The chemical problem at this site is a mixed one. The target offers a strand edge whose backbone is free to pair, aromatic side chains that want to be covered, and lysines and acids scattered around them that punish the wrong charge. A binder has to satisfy all three at once.

The target was a ParB/sulfiredoxin domain-containing protein from Phocaeicola sartorii, and the binder was a 90-residue minibinder: a short strand leading into helices. Everything here was computed, not measured: the structures are models, and the binding changes reflect how a structure prediction model rated each variant's interface.

Target sequence: MEYRNFNMLRSIAPNIVNEDTDWYSDKVIWYGGELEKEFWHVNTVTKLINPNKIIGSTHLLSCSNQISWLNYLESLPRMNSFLKMDLNQLINFITCGKENHKTCIEINNKYFITSGNHRLTLAKFLNIESVNMEVLIYKHKNEKKLFYFENFYL

Starting binder sequence: RRLTKAAESDDQAELYSALQELLHLMRRMRRSGYDSEVVDRVKRFFQRNRDQLRKGEFSRRQVREFLRFFRRQIRELRAELRRLDDEDDD

Here is the predicted structure of the unmutated complex.
Amino acid sequence: MEYRNFNMLRSIAPNIVNEDTDWYSDKVIWYGGELEKEFWHVNTVTKLINPNKIIGSTHLLSCSNQISWLNYLESLPRMNSFLKMDLNQLINFITCGKENHKTCIEINNKYFITSGNHRLTLAKFLNIESVNMEVLIYKHKNEKKLFYFENFYL
Amino acid sequence: RRLTKAAESDDQAELYSALQELLHLMRRMRRSGYDSEVVDRVKRFFQRNRDQLRKGEFSRRQVREFLRFFRRQIRELRAELRRLDDEDDD
């Protein structure tokens, strides 16, 4: 009862979602504030990523750096709409690039969600192996400052 | 076509990073299908300044002026996207 969304997800995927998974208590790391001052946005690419490499989000729910992934799942405001799907529908919705885009920041092979928080959080809990994402490549300011642009607007 | 730019100062890096974010947000706005005046304004700015943007040679004053413009448009596009986003974004 305390974890309504988690219990619904377990009901949908009883053979995948376990109660005693270590990373559920890991904090959703906020990409914002002082952290934003350390990196340059140098490139943007489309590629497959493993959601288990997602460590955080730009979402304000995570701005304290104190919310666990389990509590994040409970707190995302439209999660109940996703949890009305059966498992096959949900996996298809998460993995297809249909109506909505999934976007993240990449720093040192770790990822922060910038768009698609519900789908990508669910992808983590469902152990989905890979999702296609638009990836904003960030580099630390002390690294070589090469910037790559697609020439769509210039 | 791809353009690669080497930033020779922190000011240029800041400008190029803001340009990356601006282009990303414009792409997101285009995918939304919403007809944004901010997108049109940025396109006109790019057209007027195309040669300078491709060449990448800016005075310190020009860097500040372009950066101020880019940051303003980024804020406006983010506000528009918040109003339009319904799936997985807040």
């Amino acid at each position: 009862m305390e974890y309504r969304n988690f219990n619904m997800l377990r009901s949908i995927a009883p053979n995948i979602v376990n109660e005693d998974t270590d990373w559920y208590s890991d904090k959703v790391i906020w990409y914002g504030g002082e952290l934003e001052k350390e990196f340059w946005h140098v490139n943007t690419v489309t590629k497959l990523i493993n959601p288990n490499k997602i460590i955080g989000s730009t979402h304000l729910l995570s701005c304290s750096n104190q919310i666990s992934w389990l509590n994040y799942l409970e707190s995302l405001p439209r999660m109940n709409s996703f949890l009305k799907m059966d498992l096959n529908q949900l996996i298809n919705f998460i993995t297809c690039g249909k109506e909505n885009h999934k976007t993240c920041i990449e720093i040192n092979n770790k990822y922060f969600i910038t768009s698609g928080n519900h789908r990508l959080t669910l992808a983590k809990f469902l152990n989905i192996e890979s999702v296609n994402m638009e990836v904003l490549i960030y580099k630390h300011k002390n690294e070589k400052k090469l910037f790559y642009f697609e020439n769509f607007y210039l | 076509r791809r353009l690669t730019k080497a930033a020779e100062s922190d000011d240029q890096a800041e400008l190029y990073s803001a340009l990356q974010e601006l282009l990303h947000l414009m792409r997101r706005m285009r995918r939304s299908g919403y007809d944004s005046e901010v997108v049109d304004r940025v396109k006109r700015f790019f057209q007027r300044n195309r040669d300078q943007l491709r060449k990448g040679e800016f005075s310190r004053r020009q860097v500040r002026e372009f950066l101020r413009f880019f940051r303003r448009q980024i804020r406006e596009l983010r506000a528009e996207l918040r109003r339009l986003d319904d799936e997985d974004d807040d």

In the starting model, the binder's first strand paired with target residues F147 and F149. Its first helix crossed W40, H41 and F149 and reached E134, while its C-terminal tail lay near G116 and R119. That was our first parent. Each candidate was built on the parent of the moment.

## A7P

With A7P installed, the binder was predicted to prove a far inferior binder. A7 sat in the loop between the binder's strand and first helix, where its backbone hydrogen-bonded with target K145 and its side chain lay against K145 and F147. The model could not place the proline version with confidence. A likely reason is that proline has no backbone NH to offer, at a position that worked through its backbone. The parent stayed.

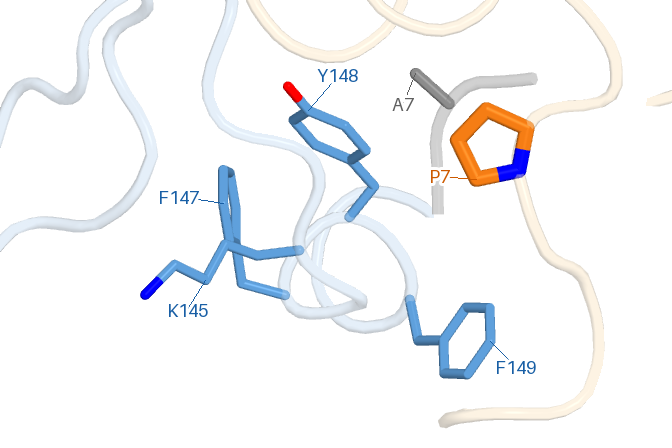
Close-up of A7P, with the old side chain in gray, the new one in orange, and target residues K145, F147, Y148 and F149 in blue. Only one of the repeated predictions is pictured each time, with dashes for its possible hydrogen bonds; the text follows the consensus of the predictions, so the two can differ.

## Q20E/D90A

Annotation for Q20E/D90A: predicted to be strongly affinity-reducing. Q20, mid-helix, touched target residues H41, V42, N43 and F149, and its side chain hydrogen-bonded to the backbones of V42 and Y148. D90, at the binder's tail, rested on H59. No trustworthy placement came back. The new charge at 20 may have suited those backbone partners less well than a neutral amide, but the two swaps were never separated. The parent was unchanged.

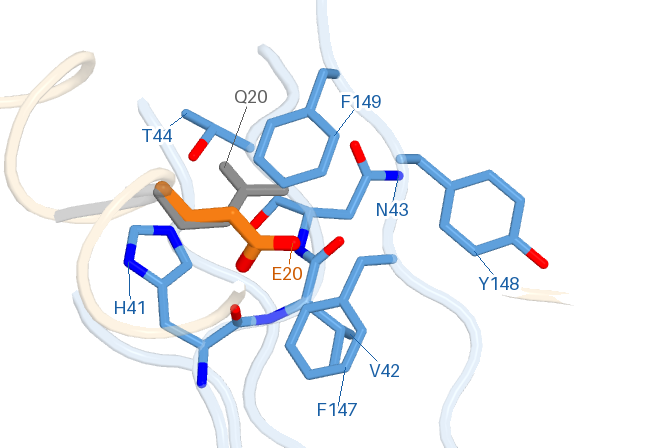
Close-up of Q20E, laid onto the earlier design's pose, with target residues H41, V42, N43, T44, F147, Y148 and F149.

## R2V/S17K

Let's talk about R2V/S17K. It was predicted to hurt binding to the target badly. R2, on the binder's strand, had only grazed F149 and E150. S17, on the first helix, sat against W40 and hydrogen-bonded to the backbone of H41. The modelled interface lost its definition. One plausible problem is that lysine put a long, charged chain where a small polar one had fitted, though R2V may share the blame. We kept the parent.

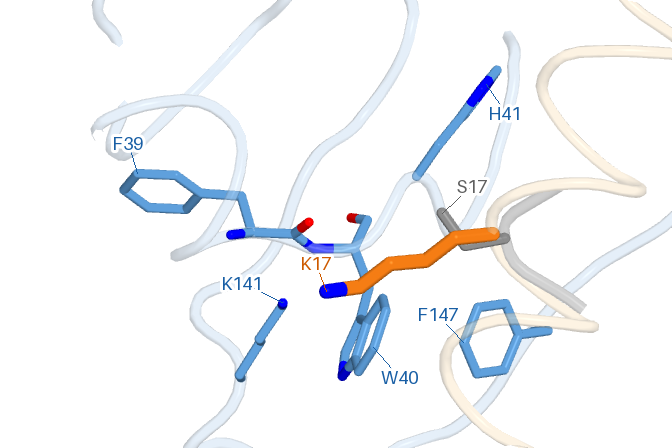
Close-up of S17K, laid onto the earlier design's pose, with target residues F39, W40, H41, K141 and F147.

## L3A/A7D

With L3A/A7D installed, the binder was predicted to prove a far inferior binder. L3 paired backbone to backbone with target F149, and A7 did the same with K145. Both swaps left that backbone chemistry possible in principle, yet the model found no reliable arrangement. An acid at 7 might have been expected to like K145, but any such gain did not rescue the pair. The contacts don't tell us which swap did the damage. The parent carried on.

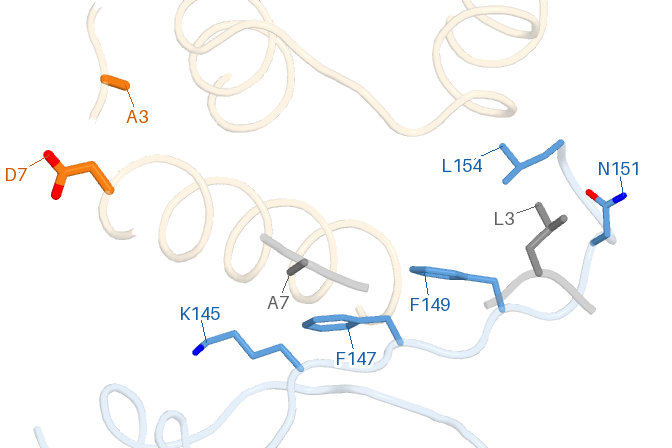
Close-up of L3A/A7D, laid onto the earlier design's pose, with target residues K145, F147, F149, N151 and L154.

## R28L

Annotation for R28L: predicted to be strongly affinity-reducing. R28 sat on the first helix and made only a glancing contact with target S115, so its contacts alone don't explain so large a drop. The leucine version had no dependable placement. The swap removed a positive charge, which may have mattered more than the contact suggests. The parent held.

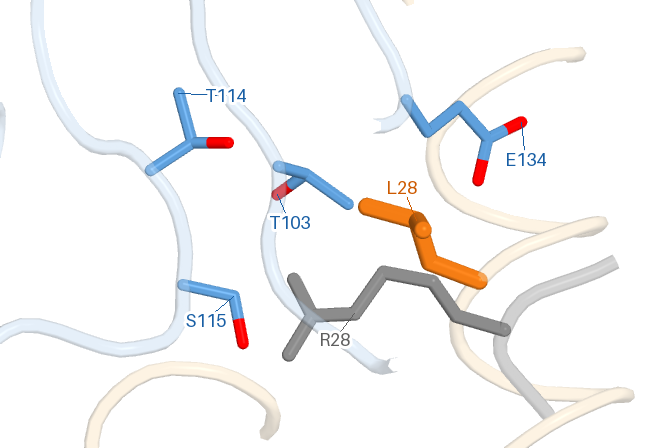
Close-up of R28L, with target residues T103, T114, S115 and E134.

## K5A/E87A

Let's talk about K5A/E87A. It was predicted to hurt binding to the target badly. K5, on the strand, paired through its backbone with F147 and laid its side chain on F149. E87, near the tail, lightly touched R78, F82 and F93. With both cut to alanine, the prediction no longer settled. Alanine probably left F149 less covered, but losing the acid near R78 could also have counted. The parent remained in place.

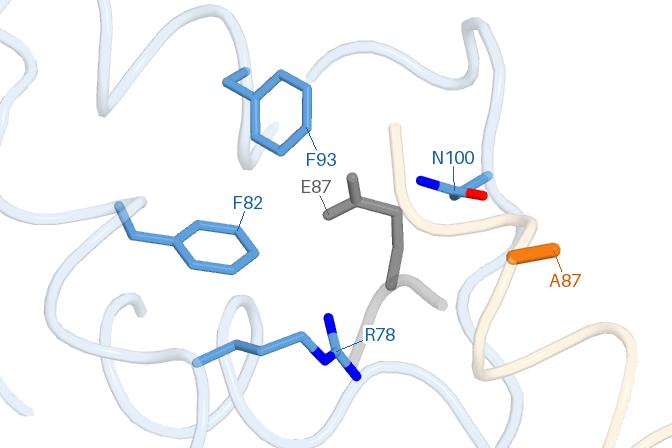
Close-up of E87A, laid onto the earlier design's pose, with target residues R78, F82, F93 and N100.

## Y16G/D90N

With Y16G/D90N installed, the binder was predicted to prove a far inferior binder. Y16, on the first helix, covered target residues F147 and F149, while D90 leaned on H59. The modelled complex became uncertain. Glycine has no side chain to set against two phenylalanines, so Y16G is the natural suspect, though the pair was only tried together. We went back to the parent.

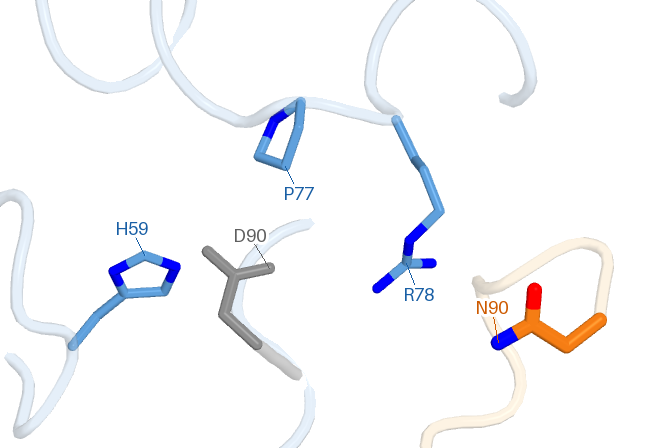
Close-up of D90N, laid onto the earlier design's pose, with target residues H59, P77 and R78.

## E21A/E87T

Annotation for E21A/E87T: predicted to be strongly affinity-reducing. E21's side chain hydrogen-bonded to target H41 from the first helix, and E87 brushed R78, F82 and F93. Alanine cannot make a side-chain hydrogen bond, and threonine carries no charge to offer R78. Either loss could have contributed to a model without a firm placement. The parent was not replaced.

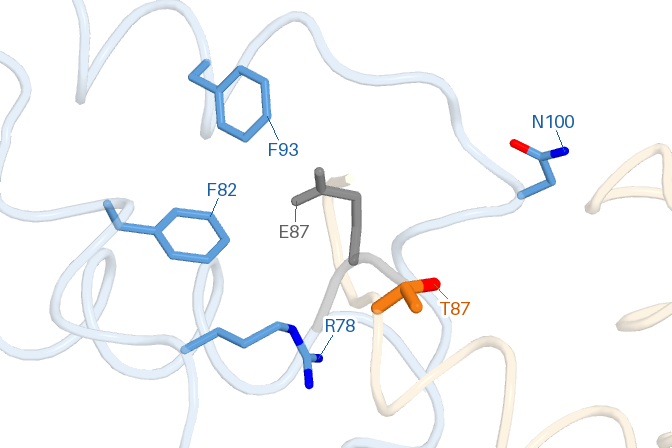
Close-up of E87T, with target residues R78, F82, F93 and N100.

## L53N

Let's talk about L53N. It was predicted to hurt binding to the target, by a clear margin. L53, on the second helix, had no steady contact in the parent; N53 settled against target L154. Elsewhere, E21 gained a backbone hydrogen bond to H41, but Q20 lost its bond to the backbone of V42 and L23 came off F149. Polar asparagine is probably a poor match for leucine, and the first helix paid as well. The parent stood.

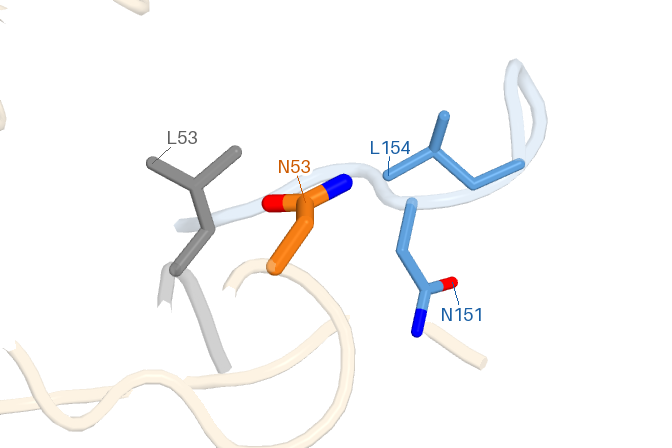
Close-up of L53N, with target residues N151 and L154.

## E14R

With E14R installed, the binder was predicted to prove a far inferior binder. E14 lay against target W40 from the first helix. Arginine reversed its charge, and the model gave no confident position for the result. The acid may have been favored by its surroundings as much as by W40 itself. The parent was retained.

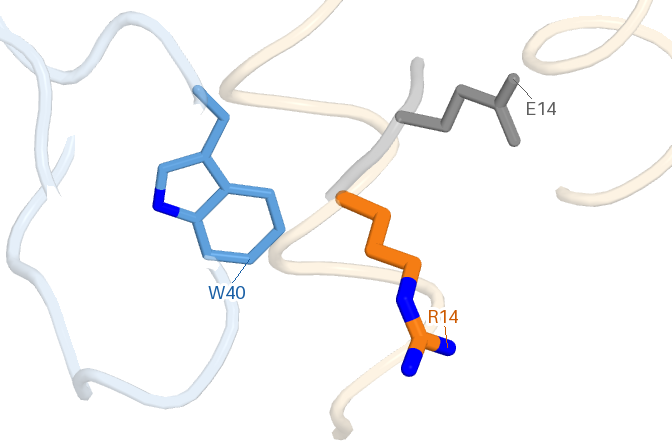
Close-up of E14R, with target residue W40.

## A6E/R30E

Annotation for A6E/R30E: predicted to be affinity-enhancing, by a clear margin. A6, on the strand, had only skimmed K145 and L146; E6 rested on L146. R30, on the first helix, had barely met Y153; E30 both packed on it and hydrogen-bonded to it. The tail's D90 also gained G116 and a salt bridge with R119, while A7 let go of F147. Acids plausibly suit a surface this rich in lysine, but the two swaps came as a pair, so neither gets sole credit. This candidate became the new parent.

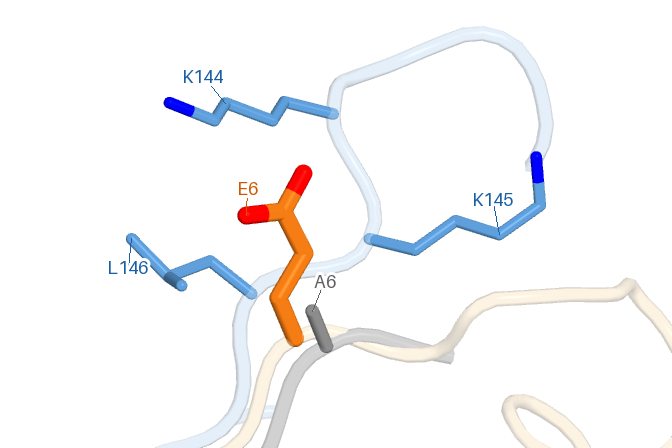
Close-up of A6E, with target residues K144, K145 and L146.

## T4M/E14M

Let's talk about T4M/E14M. It was predicted to hurt binding to the target badly. T4, on the strand, sat on Y148, and so did M4. E14 sat on W40, and so did M14. A7 even regained F147, while D90 lost G116. Those contacts hardly account for so large a fall. One consistent thread is that M14, like R14 before it, gave up the negative charge, though T4M was never tested alone. The A6E/R30E parent was kept.

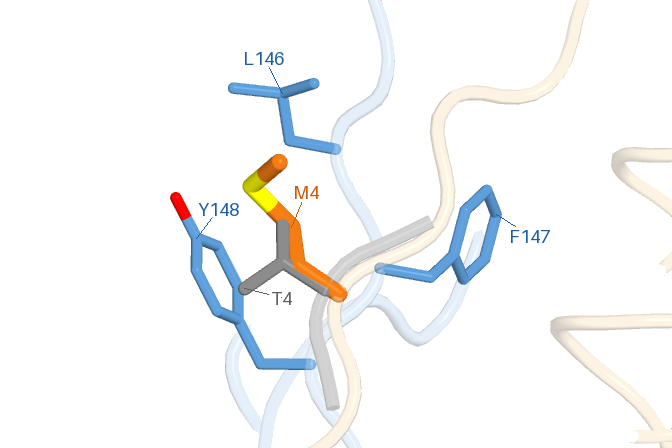
Close-up of T4M, with target residues L146, F147 and Y148.

## R28Y

With R28Y installed, the binder was predicted to prove a far inferior binder. R28 still did little more than graze S115, and tyrosine there left the model without a confident placement, as leucine had. Both swaps removed the positive charge, which may be the common cause, although no contact shows what that charge was doing. The parent stayed put.

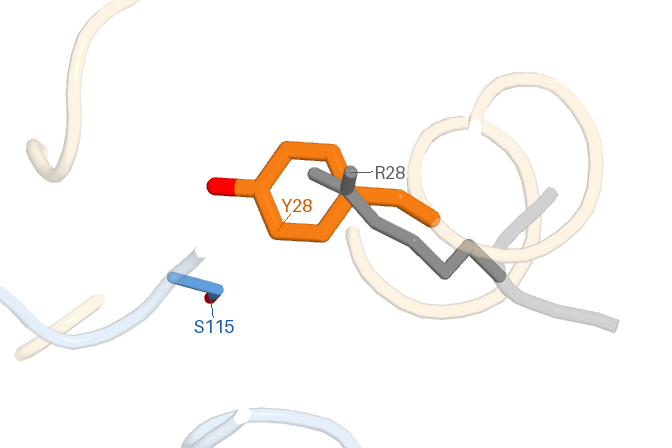
Close-up of R28Y, with target residue S115.

## A13V

Annotation for A13V: predicted to be strongly affinity-reducing. A13 was tucked on the first helix against target residues W40, K145 and F147. V13 kept W40 and K145 but lost F147. Around it, A7 came off K145, D10 lost its salt bridge with K145, and Q20 left N43. The extra bulk probably disturbed a tight fit. The parent went on unchanged.

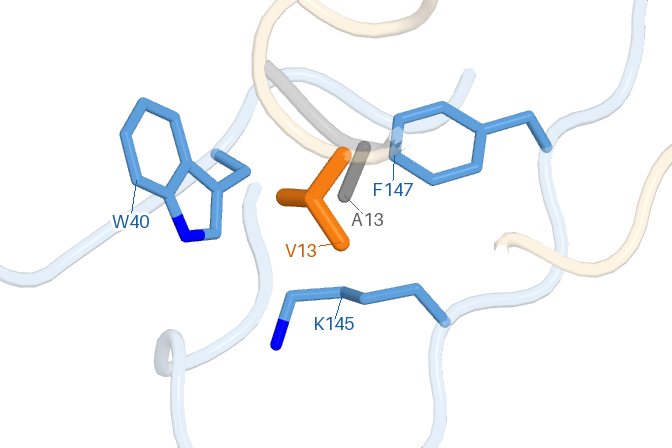
Close-up of A13V, with target residues W40, K145 and F147.

## Q20R/E21Y

Let's talk about Q20R/E21Y. It was predicted to hurt binding to the target badly, even though it added contacts. R20 gained a salt bridge with E150 and kept its bond to the backbone of Y148, but lost the one to V42. Y21 packed on H41 and L136, and its backbone hydrogen-bonded to H41 in place of the old side-chain bond. Nearby, E14 exchanged W40 for a salt bridge with K141. Two larger side chains may simply have crowded the helix. The parent was left as it was.

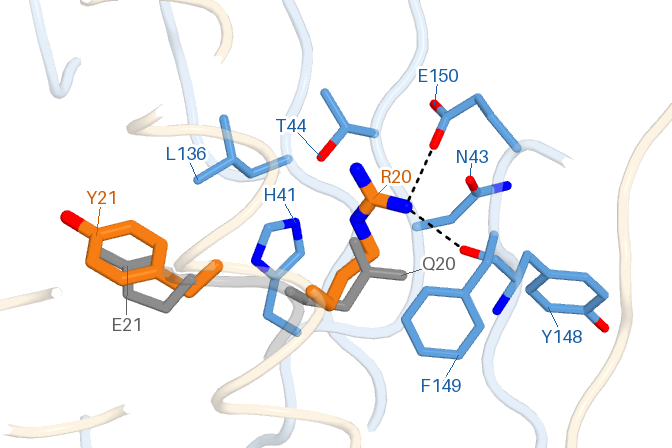
Close-up of Q20R/E21Y, with target residues H41, N43, T44, L136, Y148, F149 and E150.

## K5L

With K5L installed, the binder was predicted to prove a superior binder, by a clear margin. The listed contacts were the same before and after: backbone pairing with F147, and a side chain lying on F149. What changed was the character of that side chain. Nonpolar leucine probably suits a phenylalanine better than charged lysine does. K5L joined A6E/R30E in the new parent.

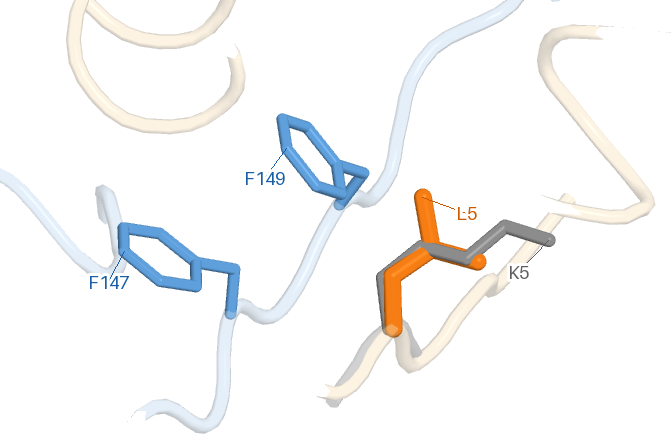
Close-up of K5L, with target residues F147 and F149.

## A7W/S17W

Annotation for A7W/S17W: predicted to be strongly affinity-reducing. W7 packed on F147 but lost the backbone bond with K145. W17 spread over W40, K141, K145 and F147, and its side chain bonded to the backbone of K141 instead of H41. The whole binder shifted, D10 lost its salt bridge with K145, and A13 came off W40 and F147. Two bulky tryptophans probably could not fit the original arrangement. The parent kept its place.

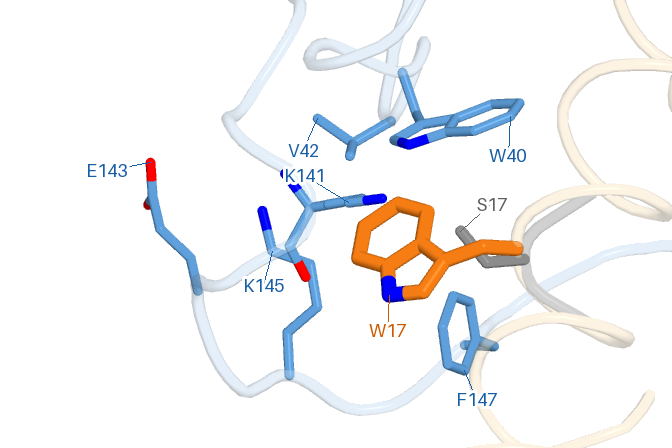
Close-up of S17W, with the old binder laid onto the new pose and target residues W40, V42, K141, E143, K145 and F147.

## What this target wants

The best design was therefore the start plus A6E, R30E and K5L, predicted to be far better than where we began.

Final binder sequence: RRLTLEAESDDQAELYSALQELLHLMRRMERSGYDSEVVDRVKRFFQRNRDQLRKGEFSRRQVREFLRFFRRQIRELRAELRRLDDEDDD

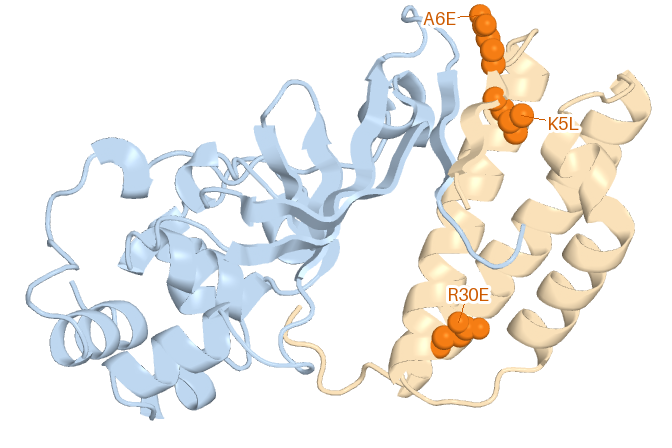
The whole final complex, with the target in pale blue, the binder in pale orange, and the side chains that differ from the start as orange spheres.

The predictions favor a binder strand that pairs with F147 and F149 and carries a nonpolar side chain at position 5, over F149. Leucine did well there; alanine fell, though alongside E87A. At 7, keep the small alanine and its backbone bond with K145: proline failed alone, and aspartate and tryptophan failed in company.

On the first helix, the predictions favor small residues where it runs close. A13 did not tolerate valine, and S17 fared badly as lysine or tryptophan, each time with a partner swap. Keep the neutral amide at Q20, which bonds to the backbones of V42 and Y148; both charged replacements fell, again in pairs. Y16 probably earns its place by covering F147 and F149.

Charge needs care. An acid is favored at 14, where the final model shows a salt bridge with K141. Acids at 6 and 30 came out well together, next to L146 and Y153. R28 should stay, for reasons the contacts don't reveal. On the second helix, keep L53 nonpolar near L154. The tail acids, E87 and D90, look worth keeping, but they were only ever changed alongside something else.

Above all, more contacts did not mean a better prediction. Avoid bulk in the tight spots, and avoid trading away the backbone bonds that hold the strand and helix in place.